User: The target is a Roseiflexus protein containing a type IV restriction endonuclease Mrr domain.

Target sequence: MVKRSKPPDFERMAREAGYRITGIEQLRSNRWLLTLSDGNGRTVLVLAQARSLIGSADVQDLWELVRLRNPATGILLALDGSFSPTAHHTCAELRDQRLHLCTSLPSAAISAVEQSSANGAFASSR

Starting minibinder: HYYIYQKYRRRFLYLLRRYGRRREAAAQEEDGEEGEEDAADASDMLRLLLRDLMQQYRRALRAHA

The two are predicted to dock like this:
């Protein structure tokens, strides 16, 4: 069975969301670590996975990276799939506001504007 | 430098234990293929995290030199 061998177009995805890619590291054929910069110089760390189901272990992996690198935001990005209920549960139990589970990159511009008025991350799917 | 060493030593040991337990759990799965993928994920992550932590440790030592 041929797995996804073409790398996703991360440059286009980042550009459309308003980020600049400052680093890409491929961890496995279906797993990448991206370092993004938003318009204010804040670092966004993305663990991107082309798997049909993303689970608790993946959330914990992102969390360990976030703890070490201390980005402004850590995103677990589901490129081709969905998050299991245990992934959501684990994210909630970690109580780390930097963690987000996403199926697409959130807009950098909208997030910056909303921070001053929204008093929280209502758009975040925690 | 002793407190810097101890701080980072604890973090290294934490990662080794956490990912060691994850690899052991993956090895105990009845389906060897899933266990092999889970064990490989844990090994890849541990390698990456230890590399990062080592870089931070060396940077911390230089900042106090």
């Amino acid at each position: 069975m041929v797995k996804r061998s073409k790398p996703p177009d991360f440059e286009r995805m980042a550009r459309e969301a308003g980020y600049r890619i400052t680093g890409i590291e491929q961890l496995r054929s279906n797993r990448w670590l991206l370092t993004l910069s938003d318009g204010n110089g804040r670092t966004v760390l993305v663990l991107a996975q082309a798997r049909s189901l993303i689970g608790s272990a993946d959330v914990q992996d992102l969390w360990e990276l976030v703890r070490l690198r201390n980005p402004a935001t850590g995103i677990l990005l589901a490129l081709d799939g969905s998050f299991s209920p245990t992934a959501h549960h684990t994210c909630a139990e970690l109580r780390d506001q930097r963690l987000h589970l996403c199926t697409s990159l959130p807009s950098a511009a909208i997030s910056a504007v909303e921070q001053s008025s929204a008093n929280g991350a209502f758009a975040s799917s925690r | 430098h002793y407190y810097i060493y101890q701080k980072y030593r604890r973090r290294f040991l934490y990662l080794l234990r956490r990912y060691g337990r994850r690899r052991e759990a993956a090895a105990q799965e009845e389906d060897g293929e899933e266990g092999e993928e889970d064990a490989a994920d844990a090994s890849d992550m541990l390698r990456l995290l230890l590399r990062d932590l080592m870089q931070q440790y060396r940077r911390a030592l230089r900042a106090h030199a």

Every structure and outcome here is a model's prediction, and real binding may differ.

In the first step, how does M45H compare with the starting design in predicted affinity?

Advisor: It matches it closely. Met45, in the binder's second helix, lies against the target's Arg31, Asp61 and Leu65. Histidine still covers Asp61 and Leu65, and hydrogen-bonds to Arg31 and the Asp61 backbone. This partly polar site seems to accept either side chain. The starting design remains the current lead.

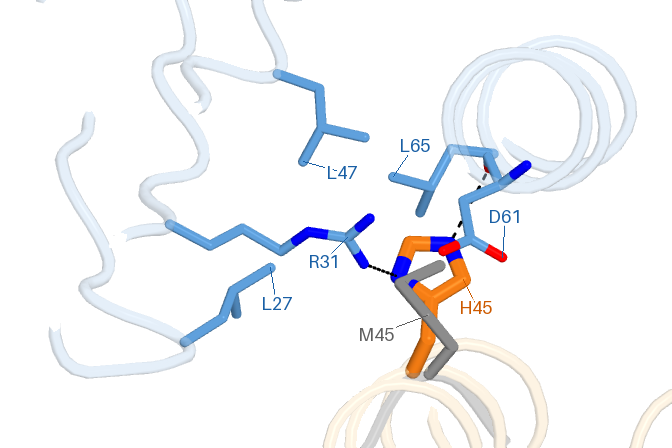
M45H near the target's Arg31, Asp61 and Leu65, with the old side chain gray, the new one orange and target residues blue. The close-ups each come from a single predicted structure, whose polar contacts are dashed; the text goes by what most predictions agree on, which may be fewer bonds.

User: Tag the predicted binding of D41S with D52A as better, worse or a tie.

Advisor: A tie. In the second helix, Asp41 gives up salt bridges to the target's Arg28 and Arg51, and Asp52 loses its bridge to Arg69. The smaller replacements only graze the target. New links from the binder's Glu37 to Arg28 and from its Arg22 to the Ala57 backbone may compensate. Neither substitution is kept.

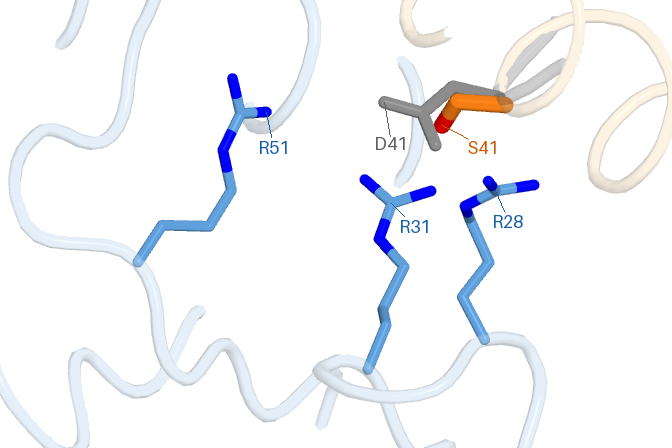
D41S beside the target's Arg28, Arg31 and Arg51.

User: Is M45A predicted to lose affinity?

Advisor: Yes, the model expects a loss. Alanine just brushes the target's Asp61 and no longer reaches Arg31 or Leu65. Since histidine is tolerated, the position probably needs enough bulk to fill this space. Met45 stays.

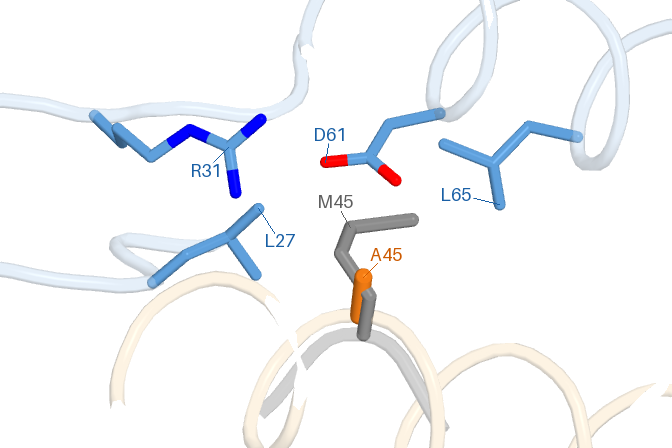
M45A facing the target's Arg31, Asp61 and Leu65.

User: Label R22K with R51E as a predicted gain, loss or neutral change in binding.

Advisor: A large loss. In the binder's first helix, Lys22 preserves the arginine's salt bridge to the target's Asp61. In the second, Glu51 drops the bridge to the target's Glu25 and finds no stable partner. Each also removes a like-charge pairing, so the contacts hardly explain so large a fall, and this step cannot separate the two. Both are discarded.

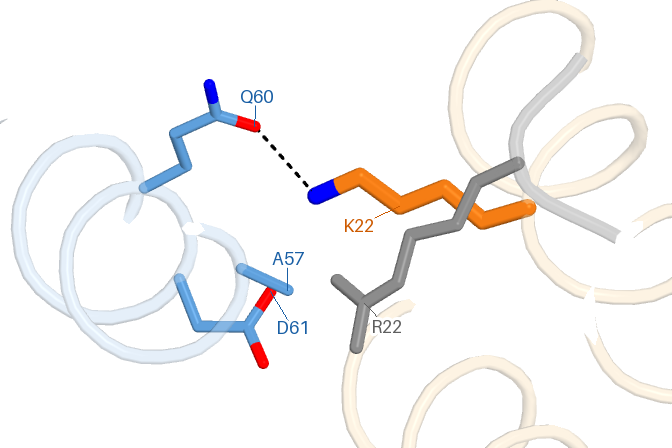
R22K near the target's Ala57, Gln60 and Asp61.

User: How does Y14W compare with the current lead in predicted affinity?

Advisor: It falls short. Tyr14, in the first helix, rests against the target's Glu64 and hydrogen-bonds to Glu64 and Arg67. Tryptophan keeps the surface contact but lacks the hydroxyl, and those bonds disappear, which likely explains the drop. Tyr14 stays.

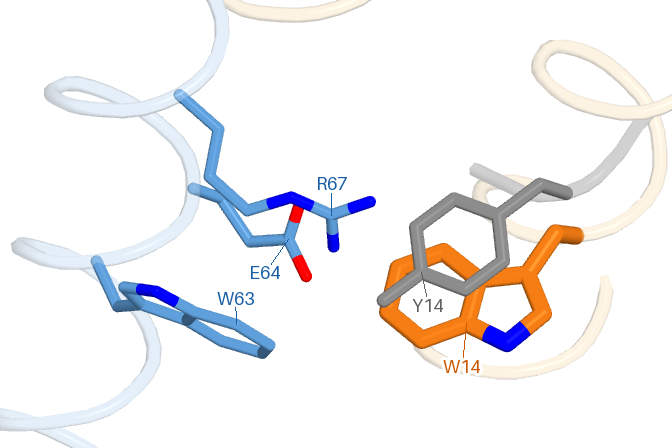
Y14W beside the target's Trp63, Glu64 and Arg67.

User: Is A40L predicted to be better, worse or tied?

Advisor: Better. Ala40, in the second helix, scarcely reaches Arg28 on a target strand, whereas leucine settles against it. Arginine's long carbon stem offers a nonpolar surface, and covering it apparently outweighs the loss of the salt bridge between the binder's Asp41 and Arg28. This variant becomes the current lead.

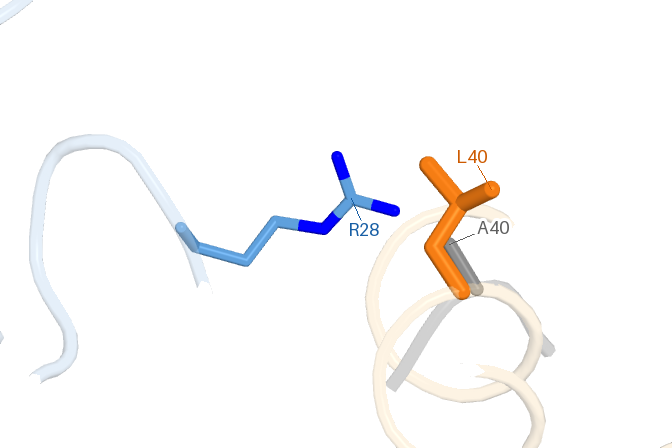
A40L next to the target's Arg28.

User: Does L40A with D41Q lose affinity in the model?

Advisor: No, it gains predicted affinity. Restoring alanine gives up the leucine contact. However, Asp41, though paired with the target's Arg51, sits close to the like-charged Asp58. Neutral Gln41 hydrogen-bonds to both and lies along Arg28 and Arg31, which seems to suit this patch of mixed charge. Only D41Q now differs from the start, so it earns the credit, and this is the new current lead.

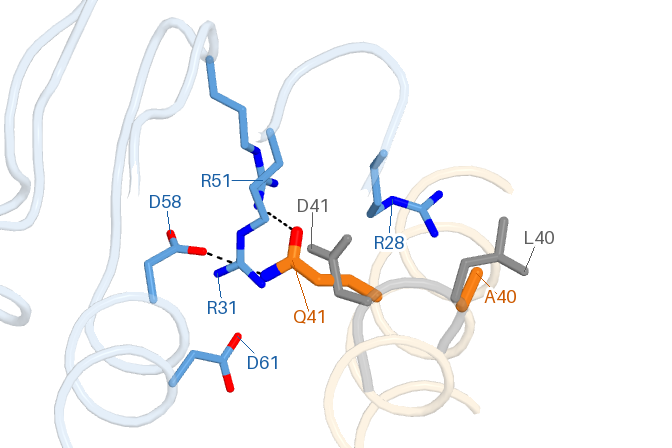
D41Q and L40A among the target's Arg28, Arg31, Arg51 and Asp58.

User: Is E34Q a predicted gain, a loss or neutral?

Advisor: Neutral. Glu34, in the second helix, has no lasting contact with the target, and glutamine only skims the target's Arg51. The charge seems to matter little this far out. The current lead stands.

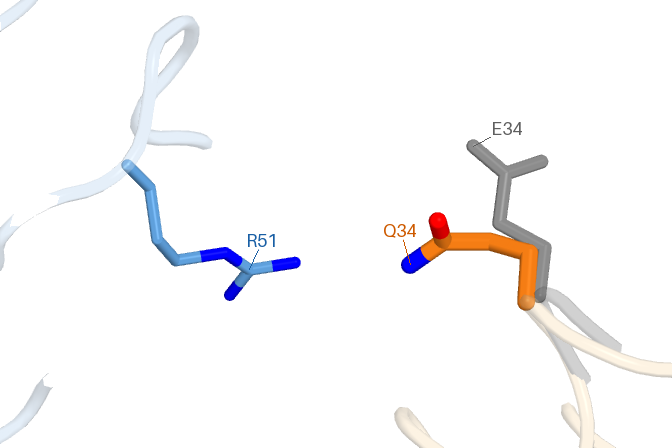
E34Q with the target's Arg51.

User: How does the predicted affinity of L48R compare with the current lead's?

Advisor: It is about equal. Leu48, in the second helix, nestles against the target's Leu27 and Leu65. Arginine trades that for a salt bridge to Glu25, but approaches the positive Arg69, and the binder's Arg51 loses its own bridge to Glu25. The exchanges appear to cancel, and Leu48 stays.

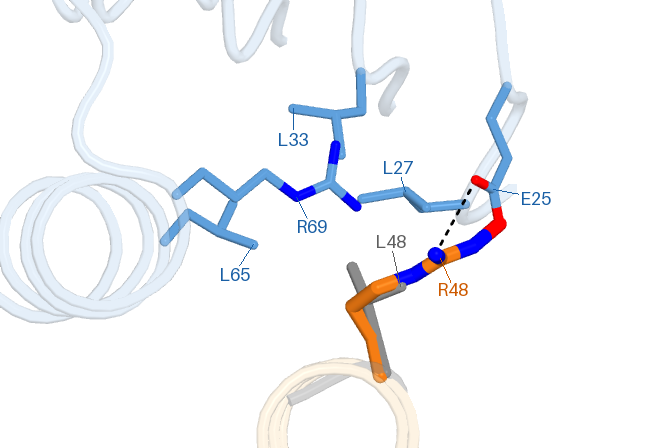
L48R near the target's Glu25, Leu27, Leu65 and Arg69.

User: Tag the prediction for E37W: better, worse or tie.

Advisor: Worse. Glu37, in the second helix, forms a salt bridge with the target's Arg28. Tryptophan instead leans on the target's Arg51, and the binder's Asp38 loses its bridge to that arginine. Ring contact seems a poor replacement for charge pairing here, so Glu37 stays.

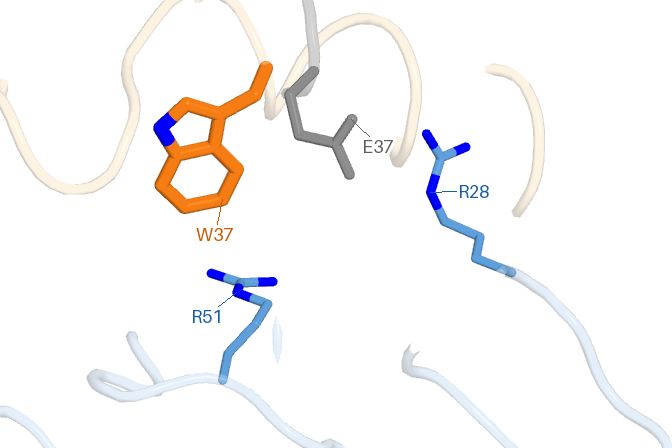
E37W beside the target's Arg28 and Arg51.

User: Is L48V expected to lose affinity?

Advisor: No, predicted affinity is preserved. The shorter valine makes only light contact with the target's Glu25, Leu27 and Leu65, while the binder's Tyr19 gains contact with Asp61. With arginine also tolerated, snug nonpolar packing at position 48 looks dispensable. The current lead is unchanged.

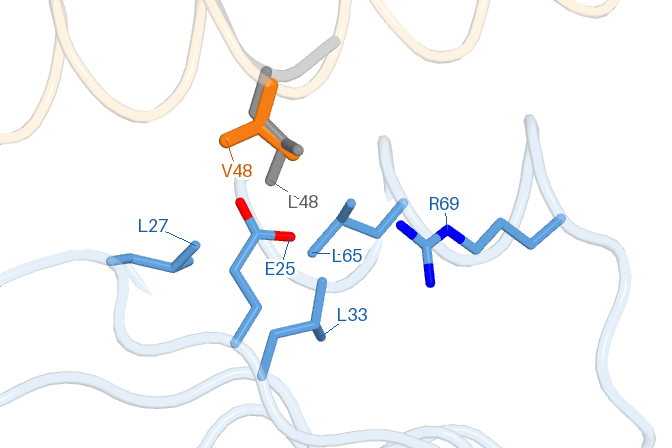
L48V facing the target's Glu25, Leu27 and Leu65.

User: Label the predicted effect of D44N on binding: gain, loss or neutral.

Advisor: Neutral. Asp44, in the second helix, pairs with the target's Arg28. Asparagine lacks the charge but rests against Arg28 and hydrogen-bonds to the Leu27 backbone, while the binder's Gln41 adds a bond to Asp61. These may offset the missing salt bridge. Asp44 is retained.

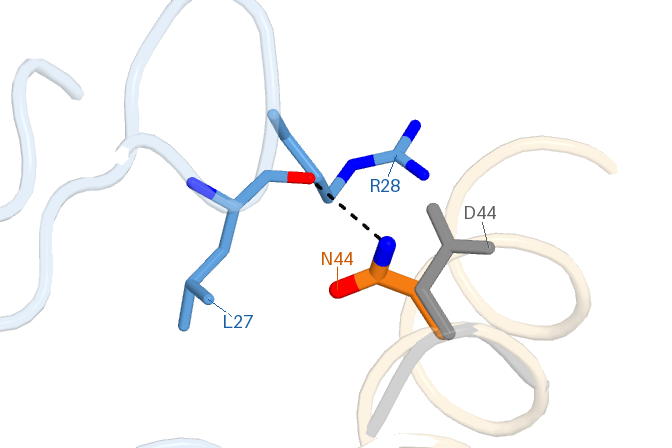
D44N next to the target's Leu27 and Arg28.

User: How do R11Q, R18V, D52I and Q56N together compare with the current lead in predicted affinity?

Advisor: They outperform it. In the first helix, position 11 remains at the fringe near the target's Leu68, and Val18 gives up arginine's hydrogen bond to Gln60. In the second, Ile52 replaces a salt bridge to Arg69 with nonpolar contact against Leu68 and Arg69. Asn56 keeps the hydrogen bond to the Leu68 backbone but loses the packing there. Isoleucine's contact could help, but no single substitution can be credited. All four enter the current lead.

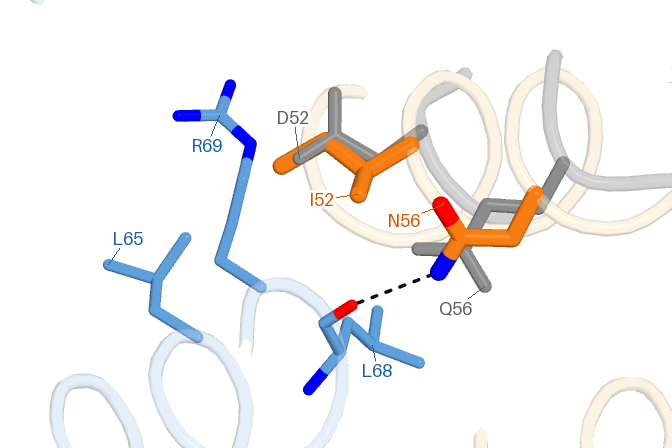
D52I and Q56N near the target's Leu65, Leu68 and Arg69.

User: Does Y14R with I52D come out better, worse or tied in the prediction?

Advisor: Tied. Arg14 swaps tyrosine's hydrogen bonds and packing for a salt bridge to the target's Glu64, at the price of sitting near Arg67. Asp52 regains its bridge to Arg69 and still touches Leu68. Either both changes are harmless or they offset each other. Neither is adopted.

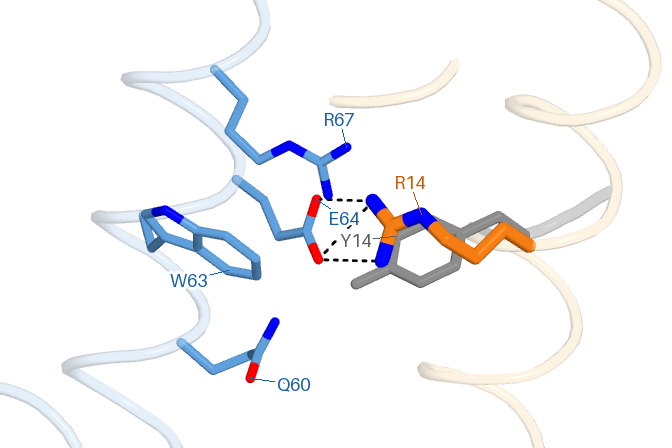
Y14R beside the target's Glu64 and Arg67.

User: Does Y14R alone lose predicted affinity?

Advisor: No, it holds in the model. Arg14 again pairs with the target's Glu64 near the like-charged Arg67. Tyrosine and arginine both make a polar link to Glu64, which tryptophan fails to do, so that may be what counts. The two ties also suggest that Ile52 is no better than aspartate, leaving the four-substitution gain unexplained. Tyr14 stays.

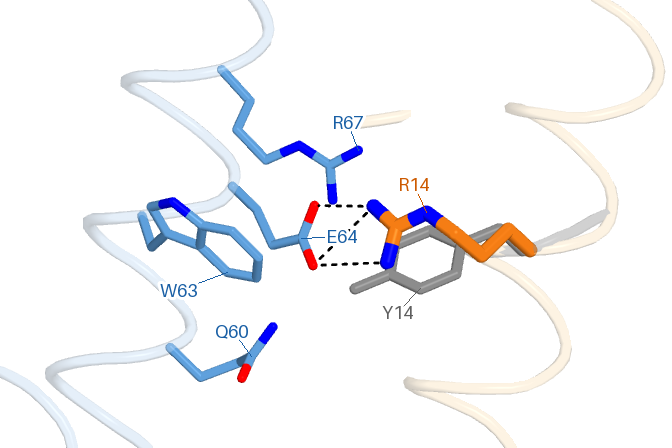
Y14R alone, with the target's Trp63, Glu64 and Arg67.

User: Would you label E29S a predicted gain, loss or neutral change?

Advisor: Neutral. Position 29 lies in a binder loop, and neither glutamate nor serine engages the target, so the interface has little to gain or lose. The current lead stands.

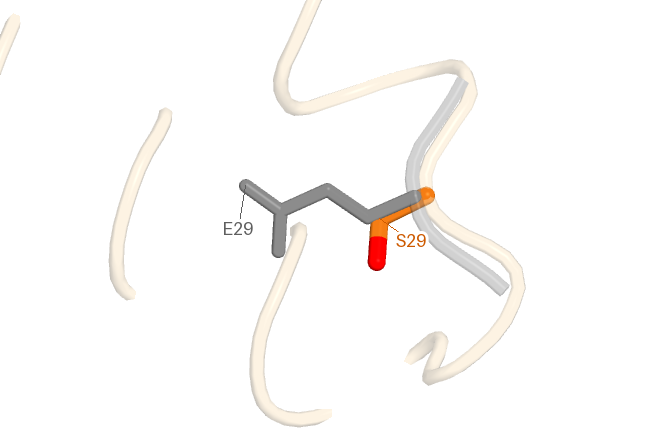
E29S, with no target residue close enough to draw.

User: How does Y19H fare against the current lead in predicted affinity?

Advisor: It falls far short. Tyr19, in the first helix, hydrogen-bonds to the target's Asp61 and lies against Glu64. Histidine is shorter, loses both interactions and only grazes Asp61. The reach of tyrosine's ring and hydroxyl appears crucial here, and Tyr19 is kept.

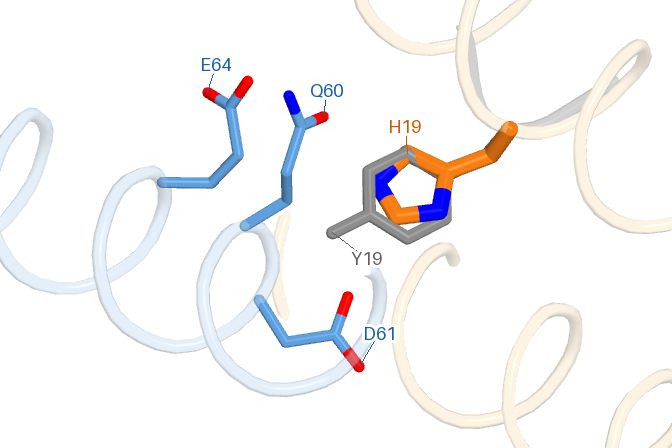
Y19H near the target's Gln60, Asp61 and Glu64.

User: Tag the predicted binding of Q41E, M45K, L49R and R51Y together: better, worse or tie.

Advisor: Far worse. The model cannot place this binder reliably, so its new contacts are unknown. In the current lead, Met45 and Leu49 of the second helix cover the target's Leu65, with Leu49 also meeting Glu64 and Leu68. Charging both could disrupt that packing. Glu41 would also put negative charge back near the target's Asp58, and Tyr51 cannot form a salt bridge to Glu25. No one substitution can be blamed, and none is kept.

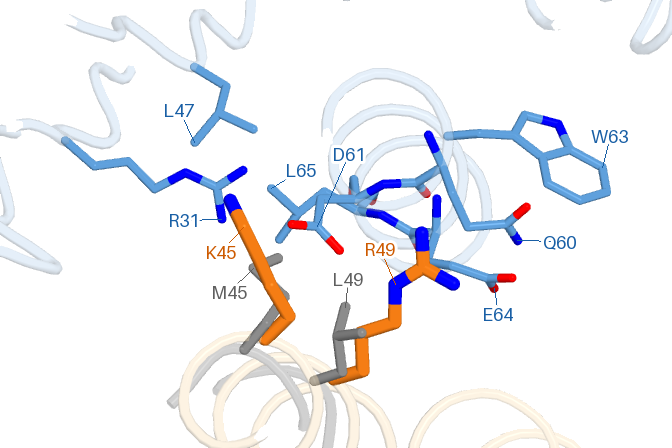
L49R and M45K laid onto the current lead's pose, near the target's Asp61, Glu64 and Leu65.

User: Is R51E by itself predicted to lose affinity?

Advisor: No, it is expected to bind about as well. The binder's Arg51 pairs with the target's Glu25, while glutamate makes no lasting contact, so that bridge looks expendable. This points to R22K, or the combination, as the source of the earlier large loss, although the surrounding design has since changed. Arg51 stays.

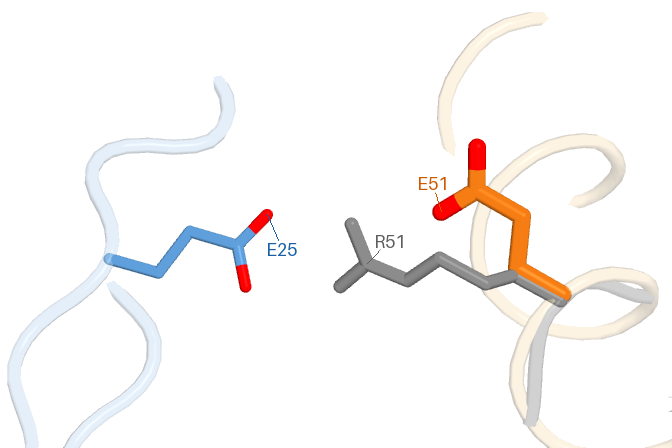
R51E with the target's Glu25.

User: Which design is best overall, and what does this target want from a binder?

Advisor: The best is the current lead, carrying R11Q, R18V, D41Q, D52I and Q56N. It is predicted to bind far better than the start, with a confidently modelled interface.

Final sequence: HYYIYQKYRRQFLYLLRVYGRRREAAAQEEDGEEGEEDAAQASDMLRLLLRILMQNYRRALRAHA

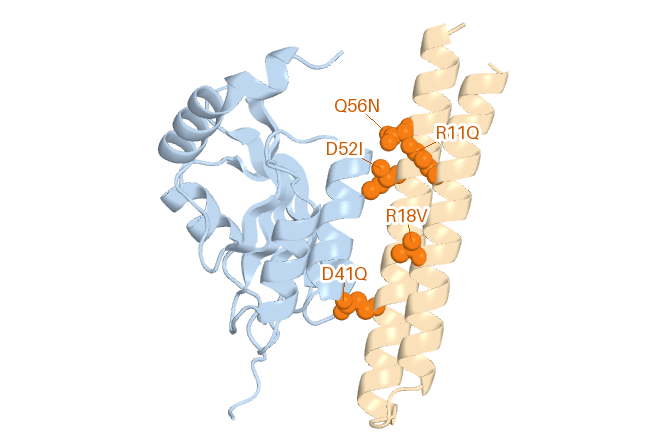
The final complex, with the target pale blue, the binder pale orange and side chains that differ from the start as orange spheres.

The predictions favor a binder that grips the target helix from Ala57 to Arg69. On the binder's first helix, they favor tyrosine at 19 to reach Asp61 and tyrosine or arginine at 14 for Glu64. Arg22, paired with Asp61, is worth keeping, though it is never changed alone. On the second helix, position 45 needs bulk, such as methionine or histidine, while Leu49 and Leu53 cover the target's exposed leucines.

Around the target's Arg28, Arg31, Arg51 and Asp58, the predictions favor neutral, hydrogen-bonding glutamine at binder position 41 and glutamate at 37. Binder positions 29, 34, 44, 48, 51 and 52 tolerate some variation. The choices to avoid are histidine at 19, tryptophan at 14 or 37 and alanine at 45. Lysine at 22 and charges at 45 and 49 are also suspect, though that evidence comes only from combined substitutions.